Worked problems: mutating a nanobody against an XRE family regulator

The target is the transcriptional regulator, XRE family, from the Brucella/Ochrobactrum group, possibly one domain of it.

Target sequence: MEILELLAINLRRIRVARGISQDDLALISGVERAYTGRLERGAMNPTVKTLAKLATALECSVADFFAEPDEEALLRNNLRPGRRGQTDIKE

Starting nanobody, the first template: QVQLQESGGGLVQPGGSLRLSCAASGSLSSFDFMGWYRQDPGKGRELVALIGSKGTTGYAGSVKGRFTISRDNAKNTVYLEMSSLKPEDTAVYYCNAREIIGLFGYAEFWGQGTQVTVSS

Backbone model:
Amino acid sequence: MEILELLAINLRRIRVARGISQDDLALISGVERAYTGRLERGAMNPTVKTLAKLATALECSVADFFAEPDEEALLRNNLRPGRRGQTDIKE
Amino acid sequence: QVQLQESGGGLVQPGGSLRLSCAASGSLSSFDFMGWYRQDPGKGRELVALIGSKGTTGYAGSVKGRFTISRDNAKNTVYLEMSSLKPEDTAVYYCNAREIIGLFGYAEFWGQGTQVTVSS
């Protein structure tokens, strides 16, 4: 799995599991909502400092963003192979 | 079964202060995030303040610097200290709690609400 896709799956999973909207995450983390939205679509390569802000806001570790997802997490996030070929992919 | 009970609302003059309390019937340690939302008539609920179990806080821009959220796990209570109150802060304030339940999301609990009215 590509590294930015792995980050996108885990960021969305961790955020959603906490009931935190993208708007709320922006308020807590200080990272722009549009930026976090692109991260969750696999469209941004963030700095380590940006990841640290998000991890603090979500009360998790940066390492959690790179955990290998289980099969249920993949299905729930709807980030399966079809997304890799979707129109939202940007270079 | 978790229940949340708000208290501390009331009528206050502009510039005044209030402290809202939200007592939980269960342990606060089971909640990953708690917060306060408010609602004007005819509008949706908006986030006022959020606090995580590790102490991370976030505030709506309109209340930042005037409101402080805190939690006391020993008393199973979350507080919202409101100062420099404005007429625009008039709303029903709701306590919210969320418990992570793994890959299936979260359990969410709401209080009944407490009215805050700021008028001269």

Every structure and outcome here is a computational prediction; no assay stands behind any of them. Residues are numbered sequentially along each chain.

1. Problem: Briefly: R98L, in CDR3 of the binder, and predicted binding? Solution: Impairs it, by a wide margin. In the template, the side chain of binder R98 hydrogen-bonds to the backbone of target G19 and packs against that residue. With L98, the model finds no placement it can trust. A likely reason is that leucine, being nonpolar, cannot make the hydrogen bond. The template stays unchanged.

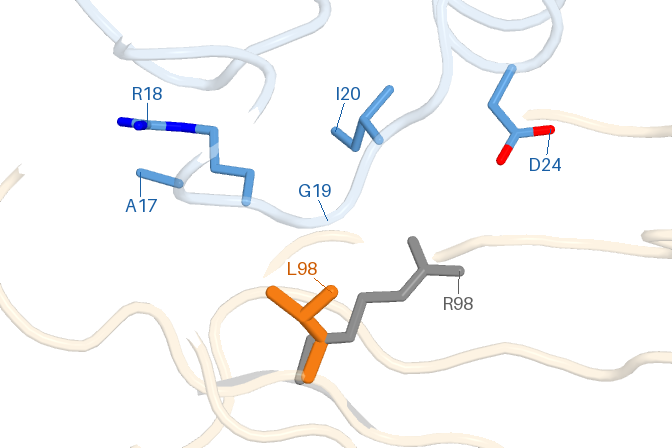
R98L in the binder, old side chain gray and new one orange, with the target's A17, R18, G19, I20 and D24 in blue. The close-ups each come from a single predicted structure, whose polar contacts are dashed; the text follows the consensus of the predictions, so the two can differ.

2. Problem: If you tried G52E in CDR2 of the binder, what outcome for binding would you anticipate? Solution: A steep predicted decline. Binder G52 makes only slight contact with target E59. The model cannot settle on a dependable pose for E52. Glutamate brings both bulk and a negative charge close to an acidic target residue, and either may be unwelcome. The mutation is dropped.

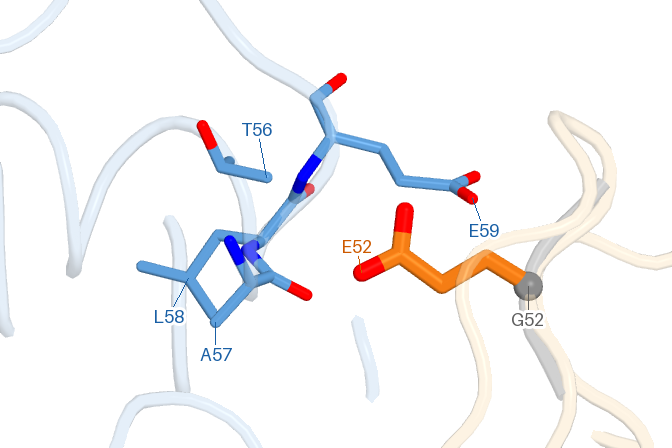
G52E in the binder, near the target's T56, A57, L58 and E59.

3. Problem: I'd be much obliged if you could tell me whether K54V, also in CDR2, improves the predicted affinity of this binder for the target. Solution: No, predicted affinity drops. Binder K54 is tied to target E59 in three ways: a hydrogen bond from its own backbone, another from its side chain to the backbone of E59, and packing. The pose for V54 is too uncertain to read contacts from. Valine has no polar group in its side chain, so the side-chain hydrogen bond is probably what suffers. K54 remains in the template.

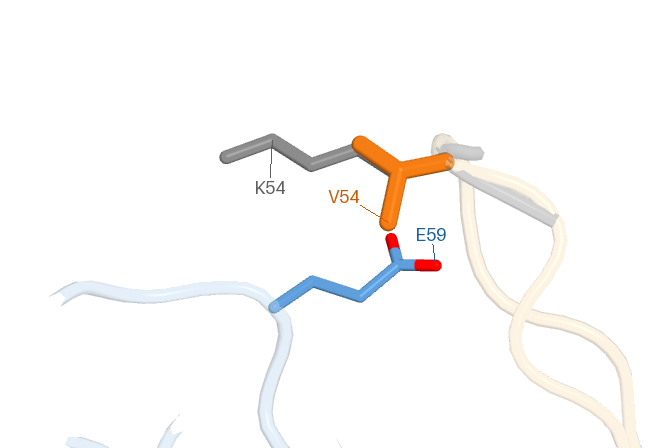
K54V in the binder, beside the target's E59.

4. Problem: Briefly: F33L, in CDR1, and predicted binding? Solution: Impairs it, and badly. Binder F33 packs against four target residues: R18, I20, L58 and E59. For L33 the model offers no reliable arrangement. Leucine is still greasy but lacks the flat aromatic ring, which suggests that the ring itself matters here. The template keeps F33.

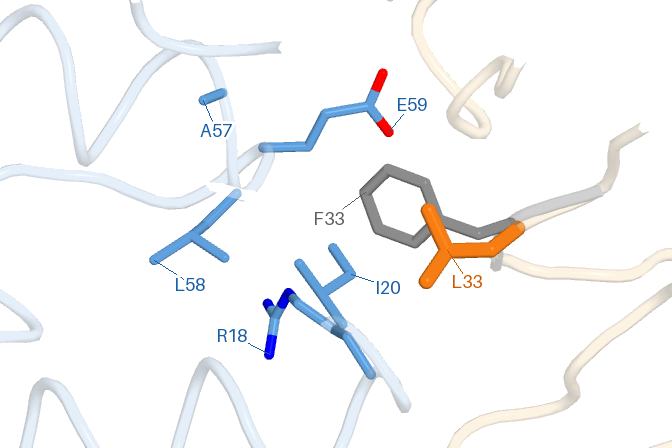
F33L in the binder, with the target's R18, I20, A57, L58 and E59.

5. Problem: If you tried T56K in CDR2 of the binder, what outcome for binding would you anticipate? Solution: A large predicted decline. Both chains have a T56. The binder's hydrogen-bonds through its side chain to the backbone of the target's T56 and to E59, adds a backbone hydrogen bond to E59, and packs there too. K56 gives no trustworthy pose. Its positive charge might have been expected to suit acidic E59, but the longer side chain probably does not fit where compact threonine does. The mutation is not kept.

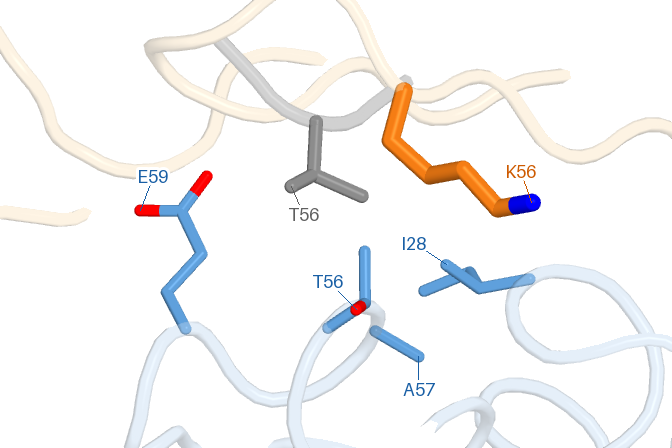
T56K in the binder, near the target's I28, T56, A57 and E59.

6. Problem: I'd be much obliged if you could tell me whether T56R improves the predicted affinity of this binder for the target. Solution: No, predicted affinity drops, though the loss is not as severe as with T56K. The same set of contacts to target T56 and E59 is at stake, and again the model does not commit to a pose. Arginine, like lysine, is long and charged, so the same inference applies: this position seems to want something small. T56 stays in the template.

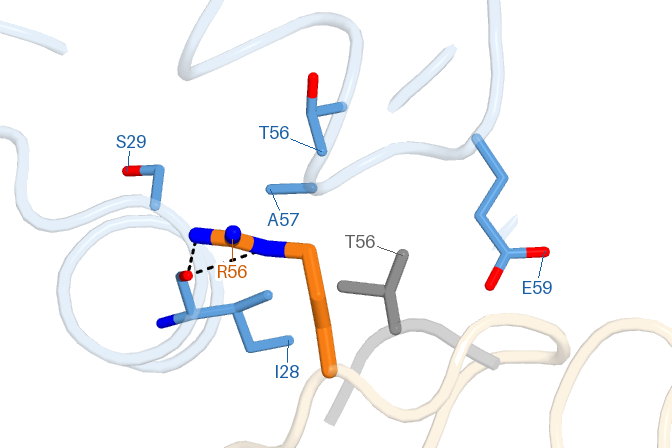
T56R in the binder, near the target's I28, S29, T56, A57 and E59.

7. Problem: Briefly: F33P, in CDR1, and predicted binding? Solution: Impairs it heavily. The template's F33 packs on target R18, I20, L58 and E59, while P33 leaves the model without a confident placement. Proline is smaller and has no aromatic ring, so it probably cannot cover the same surface. The template is again unchanged.

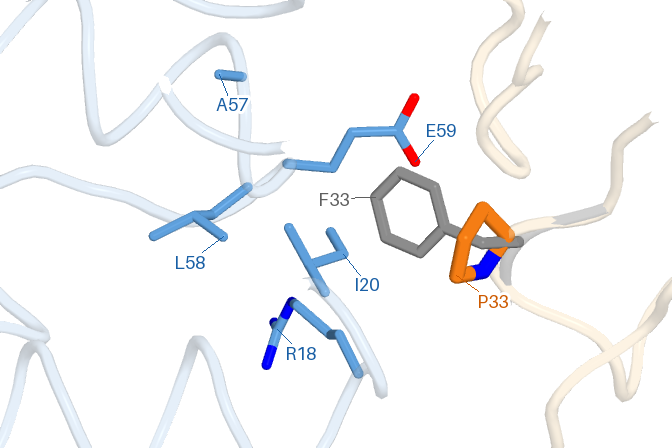
F33P in the binder, with the target's R18, I20, A57, L58 and E59.

8. Problem: If you tried L50Y in CDR2 of the binder, what outcome for binding would you anticipate? Solution: A predicted decline. Binder L50 packs on two greasy target residues, I20 and I28. Y50 yields no pose worth relying on. Tyrosine is larger and carries a polar hydroxyl, and one or both may sit poorly against those isoleucines. L50 stays.

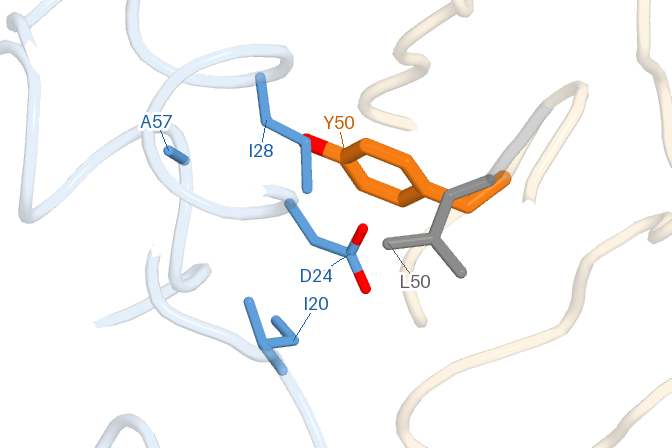
L50Y in the binder, near the target's I20, D24, I28 and A57.

9. Problem: I'd be much obliged if you could tell me whether F104L, in CDR3, improves the predicted affinity of this binder for the target. Solution: No, predicted affinity is steady. Binder F104 only grazes target E72 and R76, and L104 has no lasting contact with the target at all. With so little resting on this side chain, there is little to lose by trimming it. The mutation is not adopted, and the template keeps F104.

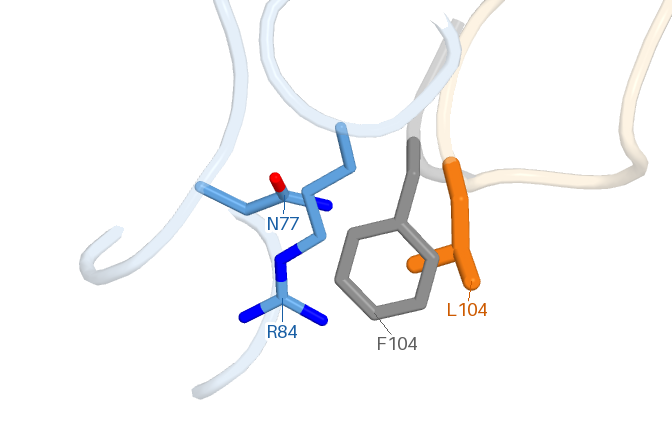
F104L in the binder, with the target's N77 and R84.

10. Problem: Briefly: G58P, in CDR2, and predicted binding? Solution: Impairs it. Binder G58 has no more than a light touch on target I28, so few direct contacts are at risk, yet P58 comes without a firm pose. Glycine has no side chain, and proline is both bulkier and stiffer; the position may have no room for the change. G58 remains.

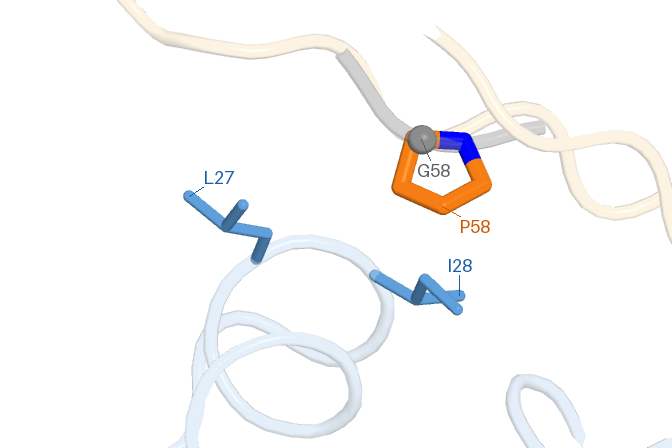
G58P in the binder, near the target's L27 and I28.

11. Problem: If you tried L50I in CDR2 of the binder, what outcome for binding would you anticipate? Solution: A predicted improvement. Binder L50 packs on target I20 and I28, whereas I50 packs on I28 only. The contacts therefore do not explain the gain; if anything, they shrink. What can be said is that isoleucine keeps the side chain greasy and the same size. L50I is carried forward, and the template now has I50.

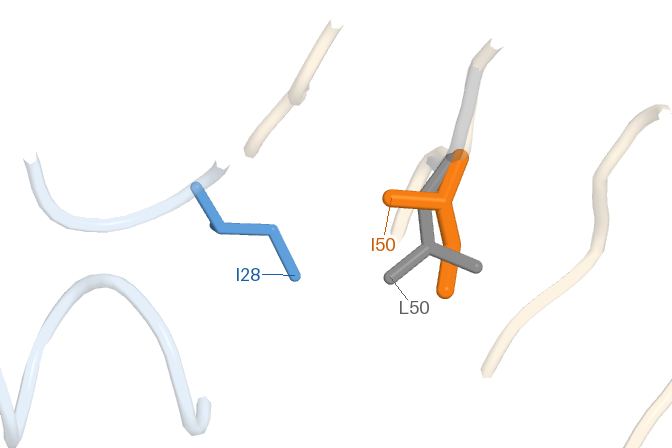
L50I in the binder, beside the target's I28.

12. Problem: I'd be much obliged if you could tell me whether F33Y, in CDR1, improves the predicted affinity of this binder for the target. Solution: No, predicted affinity drops. In the current template, binder F33 packs on target R18, I20 and E59. Y33 still packs on R18 and I20 and gains a side-chain hydrogen bond to the backbone of A57, but its packing on E59 is gone. The ring is kept, so the added hydroxyl is the likely culprit, its new bond not making up for what it disturbs. The template retains F33.

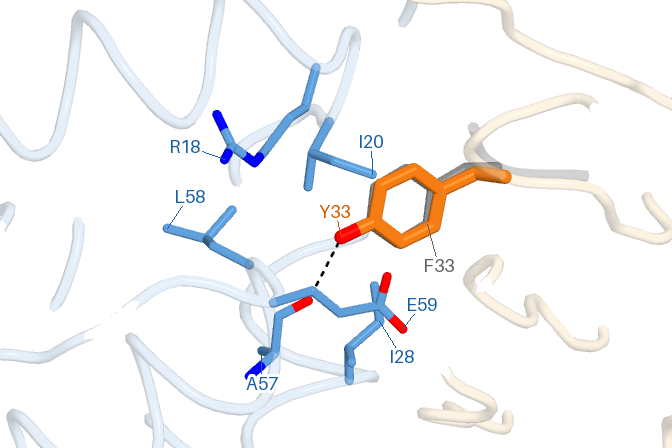
F33Y in the binder, with the target's R18, I20, I28, A57, L58 and E59.

13. Problem: Briefly: F104Y, in CDR3, and predicted binding? Solution: Improves it, by a wide margin. In the template, binder F104 has no lasting contact with the target. Y104 packs on target R13, E72, A73 and R76 and hydrogen-bonds to D70. The hydroxyl, which phenylalanine lacks, makes that bond possible and may help to anchor the ring. The pose as a whole also shifts, so the gain may not come from this side chain alone. F104Y is carried forward, and the template now has both I50 and Y104.

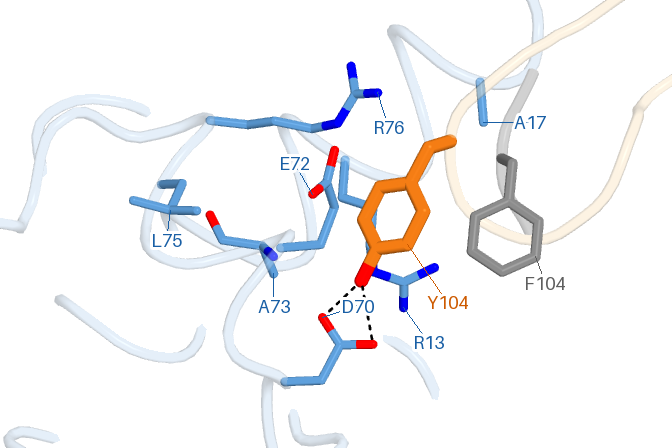
F104Y in the binder, with the target's R13, A17, D70, E72, A73, L75 and R76.

14. Problem: If you tried G52N in CDR2 of the binder, what outcome for binding would you anticipate? Solution: A steep predicted decline, despite new contacts. N52 hydrogen-bonds through its side chain to the backbone of target T56 and A57 and packs on E59. Elsewhere, binder S53 gains a hydrogen bond to E59 and I101 packs on I89. In exchange, F33 loses its packing on E59, K54 loses both its hydrogen bonds there, and acidic D32 of the binder comes close to E59. Asparagine is neutral, so charge at position 52 cannot be the whole story; any added side chain may push its neighbours out of place. G52 stays.

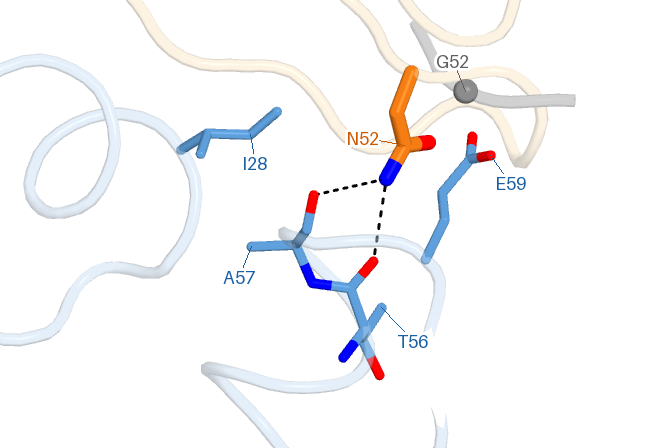
G52N in the binder, near the target's I28, T56, A57 and E59.

15. Problem: I'd be much obliged if you could tell me whether K54V, now made in the newer template, improves the predicted affinity of this binder for the target. Solution: No, predicted affinity drops here too. This time the contacts can be read. V54 keeps its backbone hydrogen bond to target E59 and its packing, but the side-chain bond to the backbone of E59 is lost. Binder G55 also loses its backbone hydrogen bond to E59, while S53 gains one. The missing polar group of lysine remains the simplest explanation. The template keeps K54.

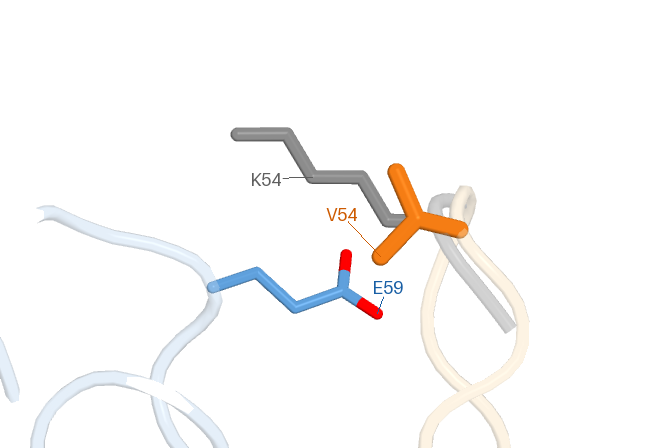
K54V in the newer template, beside the target's E59.

16. Problem: Briefly: L103E, in CDR3, and predicted binding? Solution: Impairs it severely. Binder L103 lies lightly against target R13, A17 and D70. E103 puts a negative charge close to acidic D70, and repulsion between the two is the likely trouble. There are gains elsewhere, with binder R98 forming a salt bridge to D24 and L47 packing on L27. But binder Y106 loses its packing on A17 and R18, and the binder's T56 no longer packs on the target's T56. The mutation is dropped.

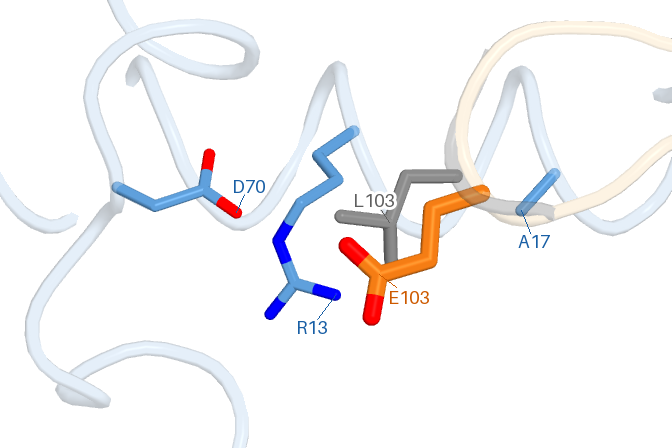
L103E in the binder, with the target's R13, A17 and D70.

17. Problem: If you tried Y106M in CDR3 of the binder, what outcome for binding would you anticipate? Solution: A large predicted decline. Binder Y106 packs on target A17, R18 and G19; M106 still reaches A17 and G19 but not R18. Methionine has no aromatic ring, and the loss of that flat face against R18 may account for the drop, though one lost contact is a modest sign for so large an effect. Y106 stays in the template.

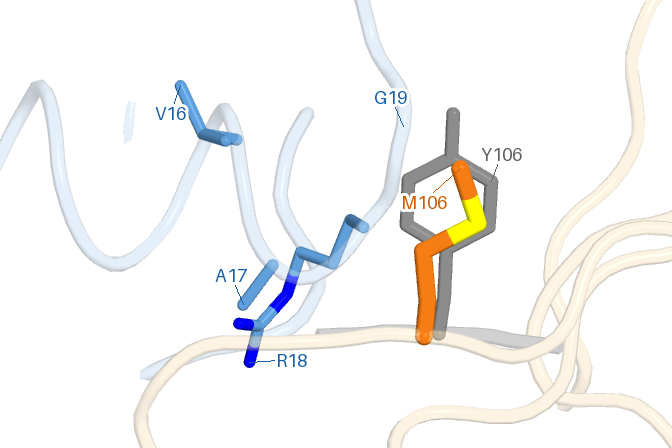
Y106M in the binder, with the target's V16, A17, R18 and G19.

18. Problem: I'd be much obliged if you could tell me whether G58W, in CDR2, improves the predicted affinity of this binder for the target. Solution: No, predicted affinity drops sharply. Binder G58 brushes target L27 and I28, both greasy, so a large aromatic side chain might look inviting. Yet W58 has no pose the model can vouch for. Crowding is the plain inference, since tryptophan is the bulkiest side chain and glycine has none. The template is unchanged.

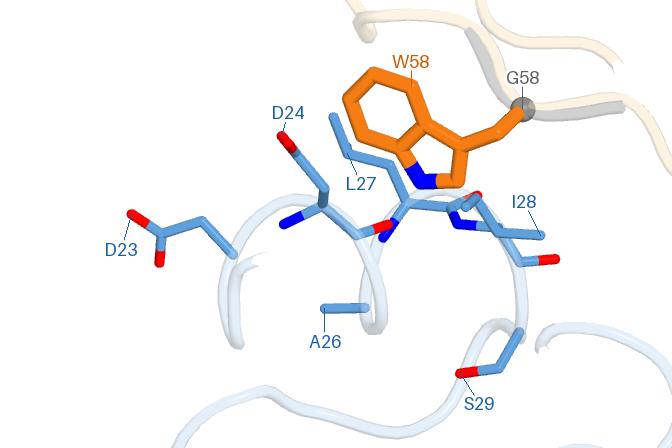
G58W in the binder, near the target's D23, D24, A26, L27, I28 and S29.

19. Problem: Briefly: F33K, in CDR1, and predicted binding? Solution: Impairs it greatly. Binder F33 packs on target R18, I20 and E59, and K33 leaves no clear pose. Lysine gives up the aromatic ring and sets a positive charge near R18, which is also positive. Acidic E59 close by does not appear to rescue it. F33 stays.

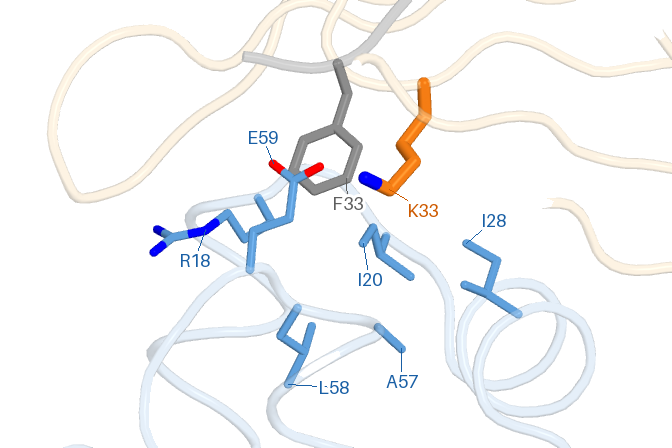
F33K in the binder, with the target's R18, I20, I28, A57, L58 and E59.

The last template is the overall best. It differs from the starting nanobody by two mutations, L50I and F104Y, and its predicted binding is far better than the start's.

Final nanobody: QVQLQESGGGLVQPGGSLRLSCAASGSLSSFDFMGWYRQDPGKGRELVAIIGSKGTTGYAGSVKGRFTISRDNAKNTVYLEMSSLKPEDTAVYYCNAREIIGLYGYAEFWGQGTQVTVSS

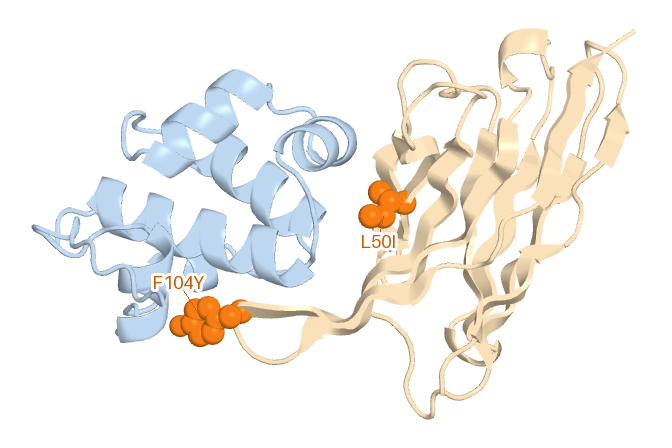
The whole final complex, target pale blue and binder pale orange, with the side chains that differ from the start shown as orange spheres.

What does this target want from a binder? The predictions favor a phenylalanine at binder position 33, against target R18, I20 and E59. Leucine, proline and lysine there all cost a great deal, and even tyrosine costs something, so both the ring and its lack of a polar group seem to count.

Around target E59, they favor the CDR2 loop much as it starts. K54 is best kept for its side-chain hydrogen bond, and T56 for being small and able to hydrogen-bond; long, charged replacements at 56 do poorly. Positions 52 and 58 are best left as glycine, since every larger residue tried there is predicted to weaken binding, even one that adds hydrogen bonds of its own.

At position 50, facing target I28, isoleucine is favored over leucine and tyrosine is disfavored, though the contacts do not say why isoleucine wins.

In CDR3, the predictions favor R98 at target G19 and tyrosine at 106 across A17, R18 and G19. At 104, a tyrosine is favored for reaching R13, D70, E72, A73 and R76, where phenylalanine and leucine find no firm hold; the accompanying shift in pose leaves some doubt about how much is the side chain's own doing. A negative charge at 103, close to acidic D70, is best avoided.